Scientist: The target is coenzyme F420:L-glutamate ligase from Methanosarcinales, with this sequence: MKFEAIAVEKIPLIRKGDDLPYIICERIELQDRDIIVIASTIVAKAEGETFRLEDITPGEEALAIASRTGKDARFIQAVLSRSREVFVEAPFMLVTTLAGHTCVNAGVDESNIEHGFLLYPPKNPDSSASKLGERLESISGKKLSVIITDTNGRAFKIGQTGVAIGIYKIKPIKRWIGEKDLFDKVLEITEEAVADELAGAANLLMGEGAGGIPVAVIRGLDYYCEEEISMSENYRPEDMDVIKKGLRCLQKKN

The starting design is a 66-residue minibinder with two helices: SAVEREIASLLAQIDFNLQMLDRVLQESIAAGGRDLRYADDQAMYYLGRLENLQNRLDAARRRQAQ

The predicted pose of the binder on its target:
């Protein structure tokens, strides 16, 4: 058994309004059940999520945080505009985004973008993945899955890996239920983060630098799912996250 | 029971690492944002420990419910 990951070569610099599905389909012949992994940055660029700090006017909350932390109030305002809750203000901002992703600086980034500009992530990555996937299917005539990927650090280890932030037609979690081990003992349920594993595999081809490989295709694995599914199946319910609960308690004490 | 003791131990470890994280955050604020790289690394270290402990707590609570 084998599968392959295929870099989609020669994707141009992406600007607002560019038709990513068309650009991808010009460069690779897609097959049924292909999994298209697309970097968050080119999705955000196509959706017009670039901005300049000088165009941002900080509000009262951003000014207050800037006074407490010494951080640029305009940057804080950009982060706040995409966040539903702030857990940590410094040394970085740890927030839950409007889309429900808990991350550093709401995913605001300046990598691989023109000097003087920053980039928000896609506002609704699952919606972006669905629009991209539907159009890829329409152009190719194939049944396809889409993963929008970003990079994230990991506990206890140096390095970043690709993780999924938006999905189309793929279950992000696979459950291994009730299997027995070699000694006939019933194994516990194991929850495998399939979308993150696929994003990680694709990241090997996509890289971190100016190499310009923002799209990869995973072929030979059948994870296609007809059901409508979102990243919410991968995130803990807000009221059951003990880390968030603990961080809220720390804020109240200080 | 064994699972109850495991849950209690995990909750205690979570509390300890939250206290360590709080110290790092307070020191970062007191420093006025200087040396963000060091504070960033330390905060990420404790957040990573908390994430691992939460995953283990979830697993232990599933076993308790069975």
């Amino acid at each position: 058994m084998k599968f392959e990951a295929i870099a989609v070569e020669k994707i141009p610099l992406i600007r607002k309004g560019d038709d990513l599905p068309y650009i991808i389909c010009e460069r690779i012949e897609l097959q049924d059940r292909d999994i298209i992994v697309i970097a968050s940055t080119i999705v955000a660029k196509a959706e017009g999520e670039t901005f300049r700090l000088e165009d941002i006017t900080p509000g009262e909350e951003a000014l207050a945080i800037a006074s407490r932390t010494g951080k640029d109030a305009r940057f804080i305002q950009a982060v706040l505009s995409r966040s539903r809750e702030v857990f940590v203000e410094a040394p970085f901002m740890l927030v839950t985004t409007l889309a429900g992703h808990t991350c550093v600086n709401a995913g605001v980034d300046e990598s691989n973008i023109e000097h003087g500009f920053l980039l928000y992530p896609p506002k609704n990555p699952d919606s972006s993945a669905s629009k991209l996937g539907e159009r890829l299917e329409s152009i190719s005539g194939k049944k396809l899955s889409v993963i929008i990927t970003d990079t994230n650090g990991r506990a206890f280890k140096i390095g970043q890996t690709g993780v999924a932030i938006g999905i189309y037609k793929i279950k992000p979690i696979k459950r291994w239920i009730g299997e027995k081990d070699l000694f006939d003992k019933v194994l516990e349920i194991t929850e495998e983060a399939v979308a993150d594993e696929l994003a990680g595999a694709a990241n090997l081809l996509m890289g971190e630098g100016a190499g310009g490989i923002p799209v990869a295709v995973i072929r030979g694995l059948d994870y296609y799912c007809e059901e409508e599914i979102s990243m919410s199946e991968n995130y803990r319910p807000e009221d059951m996250d003990v880390i968030k609960k603990g961080l809220r308690c720390l804020q109240k004490k200080n | 029971s064994a699972v109850e003791r495991e849950i209690a131990s995990l909750l205690a470890q979570i509390d300890f690492n939250l206290q360590m994280l709080d110290r790092v955050l307070q020191e970062s604020i007191a420093a006025g944002g200087r040396d963000l790289r060091y504070a960033d690394d330390q905060a990420m270290y404790y957040l990573g420990r908390l994430e691992n402990l939460q995953n283990r707590l979830d697993a232990a609570r599933r076993r308790q419910a069975q």

What is the site like?

Colleague: It spans the target's loops around Pro91 and Phe156, nearby strands, and a helix containing Ile243. The structures and all effects on binding are computer predictions, not measurements.

Scientist: What does L50S do in the binder's second helix?

Colleague: This candidate is predicted to bind more weakly, so Leu50 stays. Neither version can be placed reliably on the target, so contacts offer no explanation.

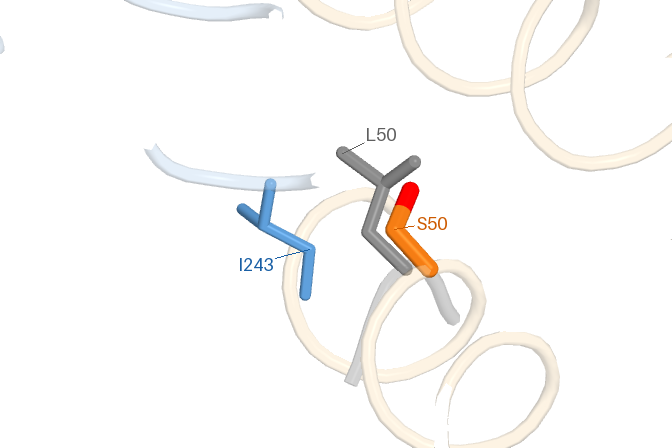
L50S near target Ile243, with the old side chain gray, the new one orange and target residues blue. Only one of the repeated predictions is pictured each time, with dashes for its possible hydrogen bonds; some don't hold up in repeat predictions, and the text doesn't count them.

Scientist: And N55W, farther along that helix?

Colleague: Predicted affinity is about the same, and Asn55 remains. The binding arrangement is still uncertain with the large aromatic ring.

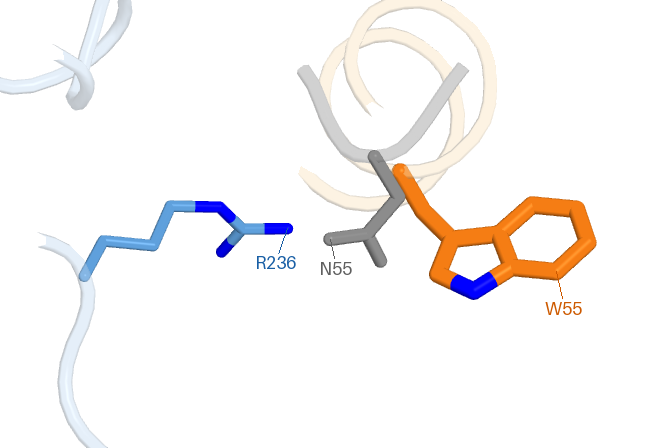
N55W shown with target Arg236.

Scientist: What about D40E, also in the second helix?

Colleague: It is predicted to bind better and becomes the parent sequence, the basis for comparison. The binder now has a well-defined placement, with Glu40 against the target's Pro91 and Phe92. The charge is unchanged, so the extra methylene probably helps it reach this nonpolar loop.

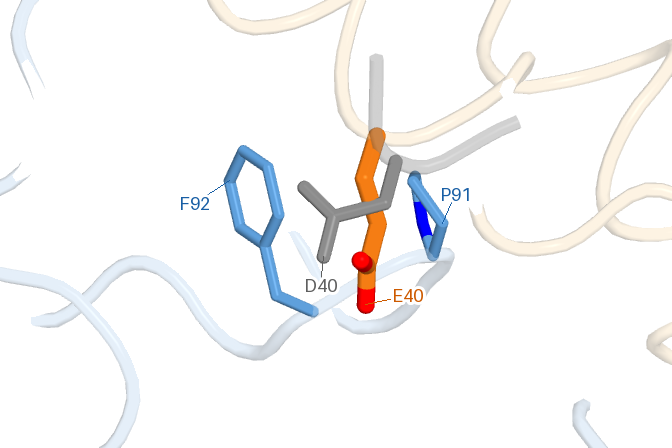
D40E beside target Pro91 and Phe92.

Scientist: How does N52V fare on the same helix?

Colleague: Predicted binding holds level, so the parent sequence stands. Both asparagine and the nonpolar valine rest against the target's Phe156.

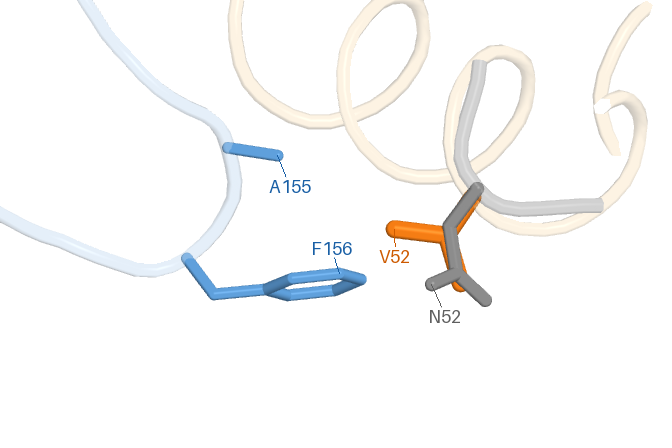
N52V with target Ala155 and Phe156.

Scientist: And Q26N, in the first helix?

Colleague: It is expected to bind about equally well and is not kept. Either amide only grazes the target's Asn254, which may be why length matters little.

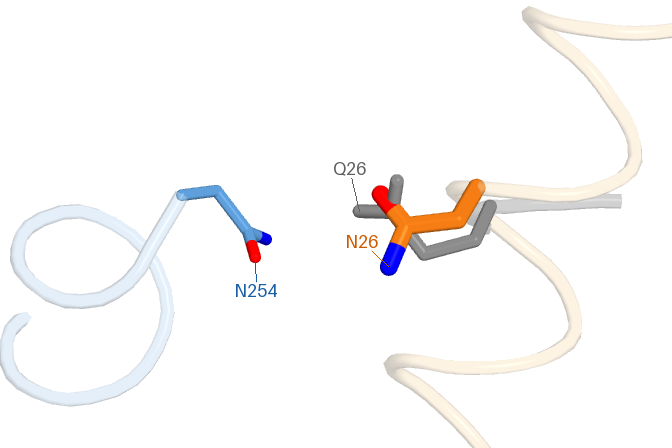
Q26N near target Asn254.

Scientist: What happens with E40Y?

Colleague: That replacement is predicted to weaken binding, so Glu40 stays. Glutamate lies against the target's Pro91 and Phe92, whereas tyrosine leaves the binder's placement uncertain. Perhaps aspartate is too short here and tyrosine too bulky.

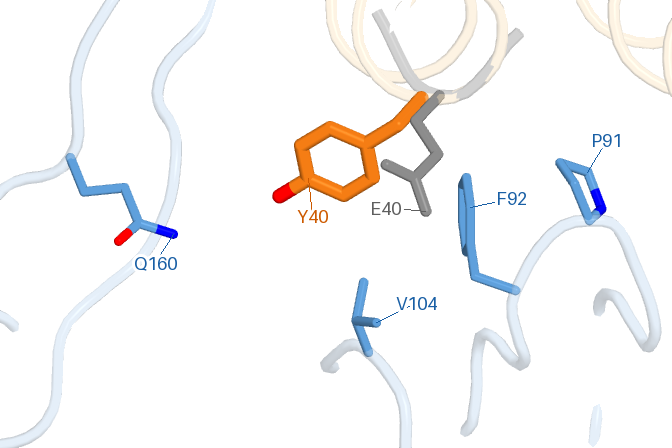
E40Y with target Pro91, Phe92, Val104 and Gln160.

Scientist: And next door, A39Y?

Colleague: Predicted affinity is higher, and Tyr39 joins the parent sequence. Both side chains contact the target's Pro91, but aromatic rings often stack well on proline, so tyrosine plausibly covers it better than a methyl group does.

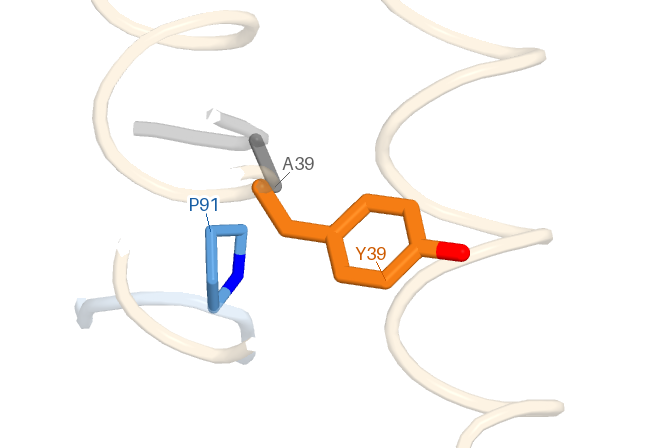
A39Y beside target Pro91.

Scientist: What does L18N do in the first helix?

Colleague: This candidate is expected to be a far weaker binder and is dropped. Leu18 sits against the target's Gly246, while asparagine leaves no dependable placement. Glycine lacks a side chain, so leucine probably fills a hollow on that helix that a shorter, polar amide suits poorly.

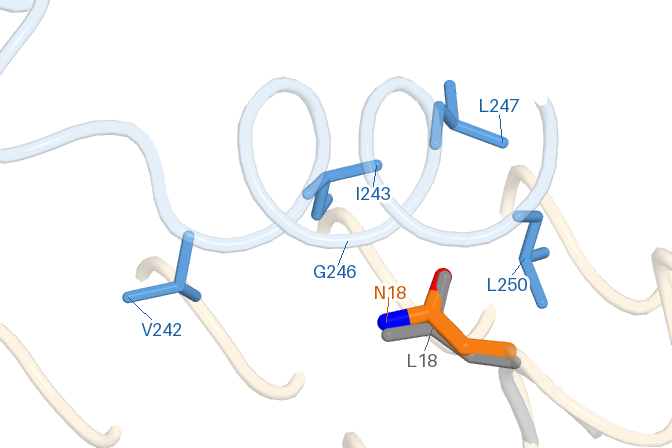
L18N overlaid on the parent sequence's pose, with target Val242, Ile243, Gly246, Leu247 and Leu250.

Scientist: How about I29D+L36S, one in each helix?

Colleague: The pair is predicted to bind worse, and neither is kept. Ile29 brushes the target's Arg68 and Ala90, while Asp29 brushes only Ala90. Leu36 rests on the target's Pro91, which Ser36 hardly reaches, and binder Ser28 loses its contact there too. Reduced nonpolar coverage is a likely cause, though neither replacement can be singled out.

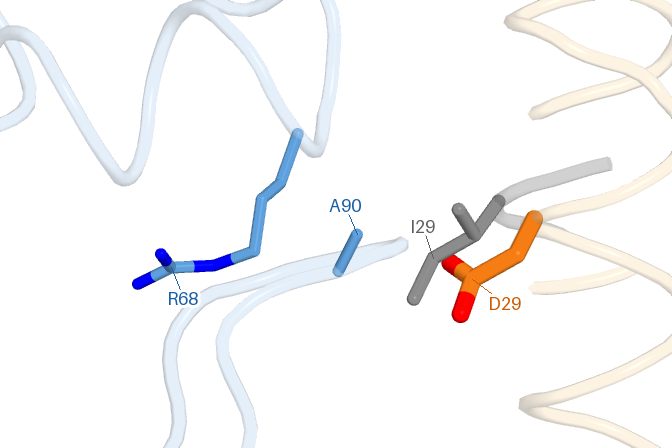
I29D with target Arg68 and Ala90.

Scientist: And Q26K?

Colleague: Predicted affinity hardly moves, so Gln26 remains. Its faint touch on the target's Asn254 seems dispensable, since lysine makes no lasting contact at all.

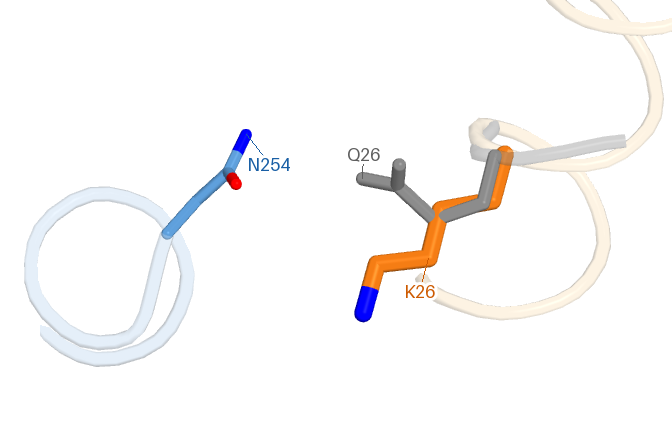
Q26K near target Asn254.

Scientist: What about its neighbor, L25Y?

Colleague: It is predicted to bind about as tightly and is not adopted. Leucine contacts the target's Val88, while tyrosine meets Glu89 and Ala90, and binder Ile29 gains target Thr69. It looks like an even trade.

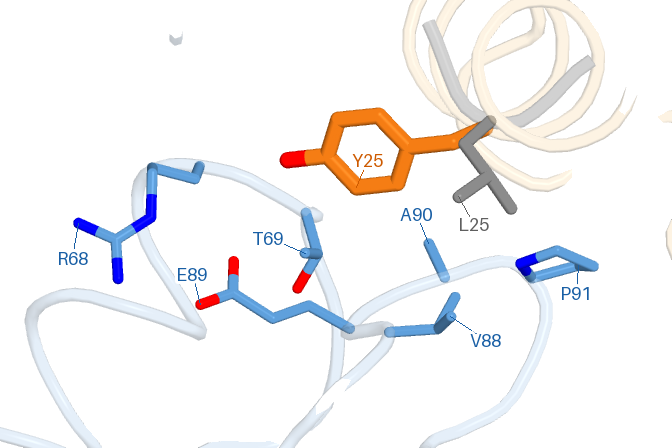
L25Y among target Arg68, Thr69, Val88, Glu89, Ala90 and Pro91.

Scientist: How does Y39D compare?

Colleague: Predicted affinity is lower, so Tyr39 stays. Aspartate still meets the target's Pro91, but binder Ser28 no longer does, and at target Phe156 the binder's Tyr45 takes over from Asn52. A small charged group is probably a poorer partner for proline than a ring.

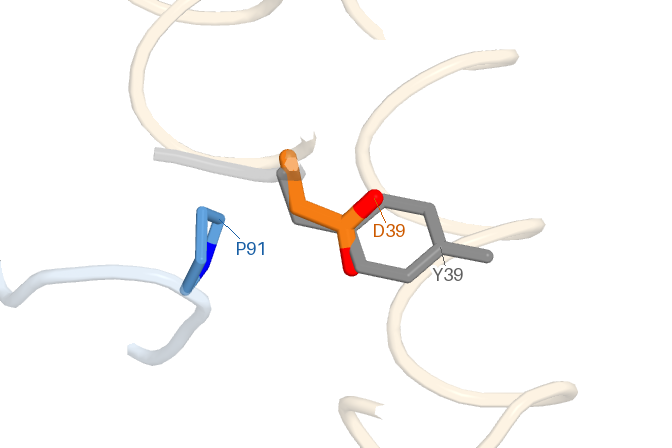
Y39D beside target Pro91.

Scientist: And L25R?

Colleague: This candidate is predicted to bind more tightly and becomes the parent sequence. Position 25 shifts from the target's Val88 to Ala90, and binder Ile29 settles against target Thr69 and Ala90. A long, flexible side chain with a polar tip may suit this loop, though tyrosine's similar shift means contacts alone don't explain the gain.

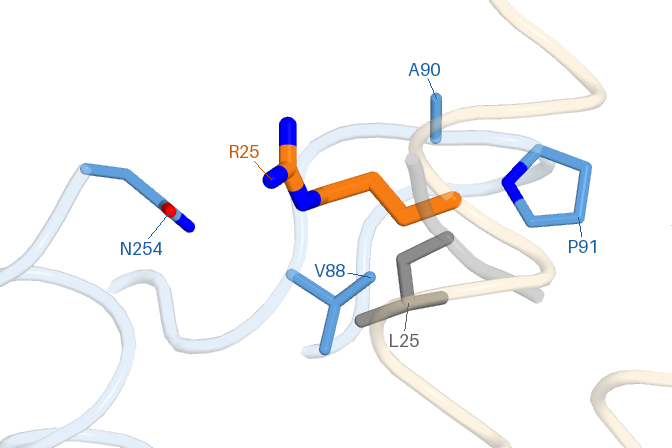
L25R with target Val88, Ala90, Pro91 and Asn254.

Scientist: What does Q66Y do at the binder's tail?

Colleague: Expected binding is essentially unchanged, and Gln66 remains. Tyrosine reaches the target's Val186 where glutamine has no stable partner, but a contact from a potentially mobile end may be worth little.

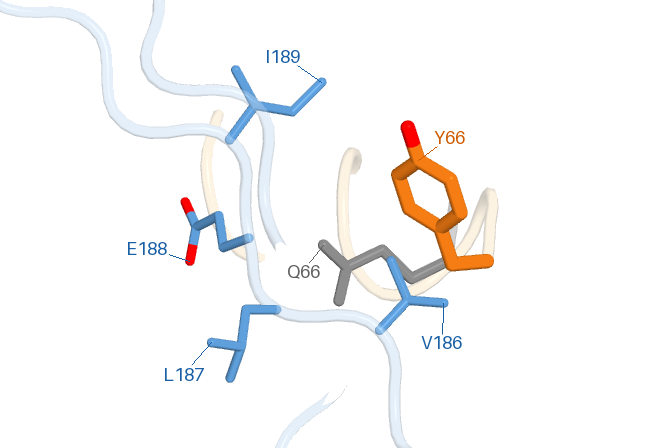
Q66Y near target Val186, Leu187, Glu188 and Ile189.

Scientist: And R25Q?

Colleague: It is predicted to bind comparably, so Arg25 stays. Glutamine keeps the target's Ala90, adds Val88 and hydrogen-bonds to the backbone of Glu89. Positive charge therefore seems unnecessary here.

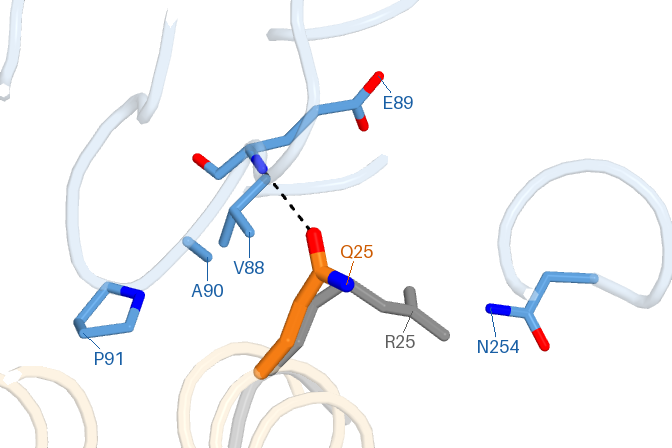
R25Q with target Val88, Glu89, Ala90, Pro91 and Asn254.

Scientist: How about D22Y, a helical turn earlier?

Colleague: Predicted affinity is similar, and Asp22 is retained. Both touch the target's Leu250, while tyrosine swaps a hydrogen bond to Asn254 for packing against it. Binder Leu18 gains target Ile243. Binder Arg25 forms a salt bridge with target Glu89 but also nears the target's positive Arg68, so gains and costs may cancel.

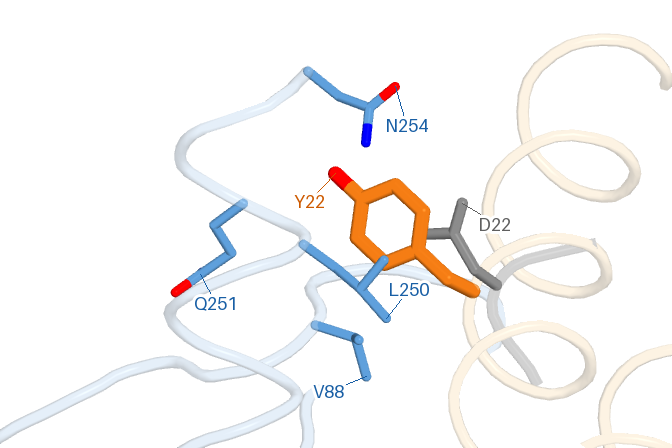
D22Y with target Val88, Leu250, Gln251 and Asn254.

Scientist: What happens with L50A+N52V?

Colleague: Together they are predicted to strengthen binding, and both enter the parent sequence. Alanine keeps leucine's contact with the target's Ile243, and valine adds target Ala155 to Phe156. Binder Leu11 gains target Val242, and binder Leu18 and Glu51 gain Ile243, although binder Leu47 loses target Phe92.

N52V alone is neutral in an earlier background, but L50A never appears alone, so the credit stays with the pair. A small residue at 50 may let the helices sit closer, provided it is nonpolar and helix-favoring, unlike serine.

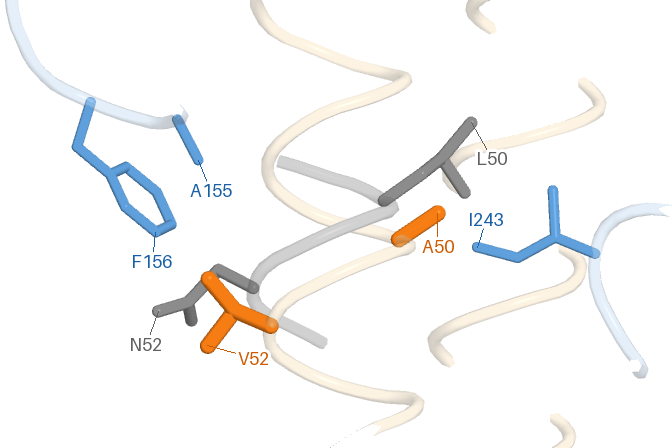
L50A+N52V with target Ala155, Phe156 and Ile243.

Scientist: And N55Y?

Colleague: No real change in binding is predicted, so Asn55 stays. Its hydrogen bond to the target's Arg236 gives way to a glancing contact, and binder Gln54 loses target Asp241. The contacts don't explain why these losses are tolerated.

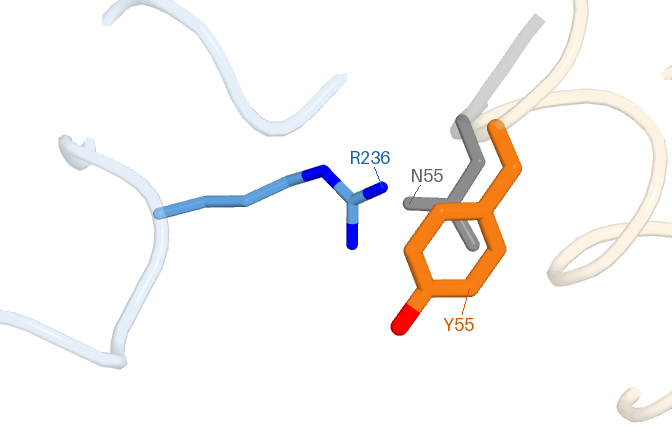
N55Y beside target Arg236.

Scientist: Which candidate ranks best overall?

Colleague: The one carrying L25R+A39Y+D40E+L50A+N52V, which is predicted to bind far better than the start and has a confidently modelled interface: SAVEREIASLLAQIDFNLQMLDRVRQESIAAGGRDLRYYEDQAMYYLGRAEVLQNRLDAARRRQAQ

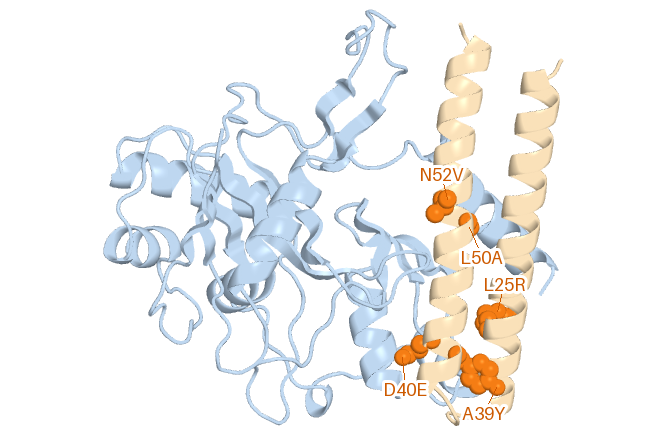
The final complex, with the target pale blue, the binder pale orange and side chains that differ from the start as orange spheres.

Scientist: So what does this target want from a binder?

Colleague: The predictions favor covering two largely nonpolar patches. At the target's Pro91 and Phe92, they favor an aromatic ring at binder position 39 and glutamate at 40, with Ile29 and Leu36 alongside and a long, polar-tipped arginine or glutamine at 25. At the target helix bearing Ile243 and Gly246, they favor leucine at binder position 18 and alanine at 50, paired with valine at 52 facing target Phe156. In the final model, binder Asp58 and Arg62 also form salt bridges with target Arg236 and Glu191, respectively, though no candidate probes them.

The predictions disfavor asparagine at binder position 18 most strongly, and also aspartate at 39, aspartate or tyrosine at 40, serine at 50, and making 29 and 36 polar together. Aromatic rings at 22, 55 or 66, or other polar side chains at 26, are expected to offer little.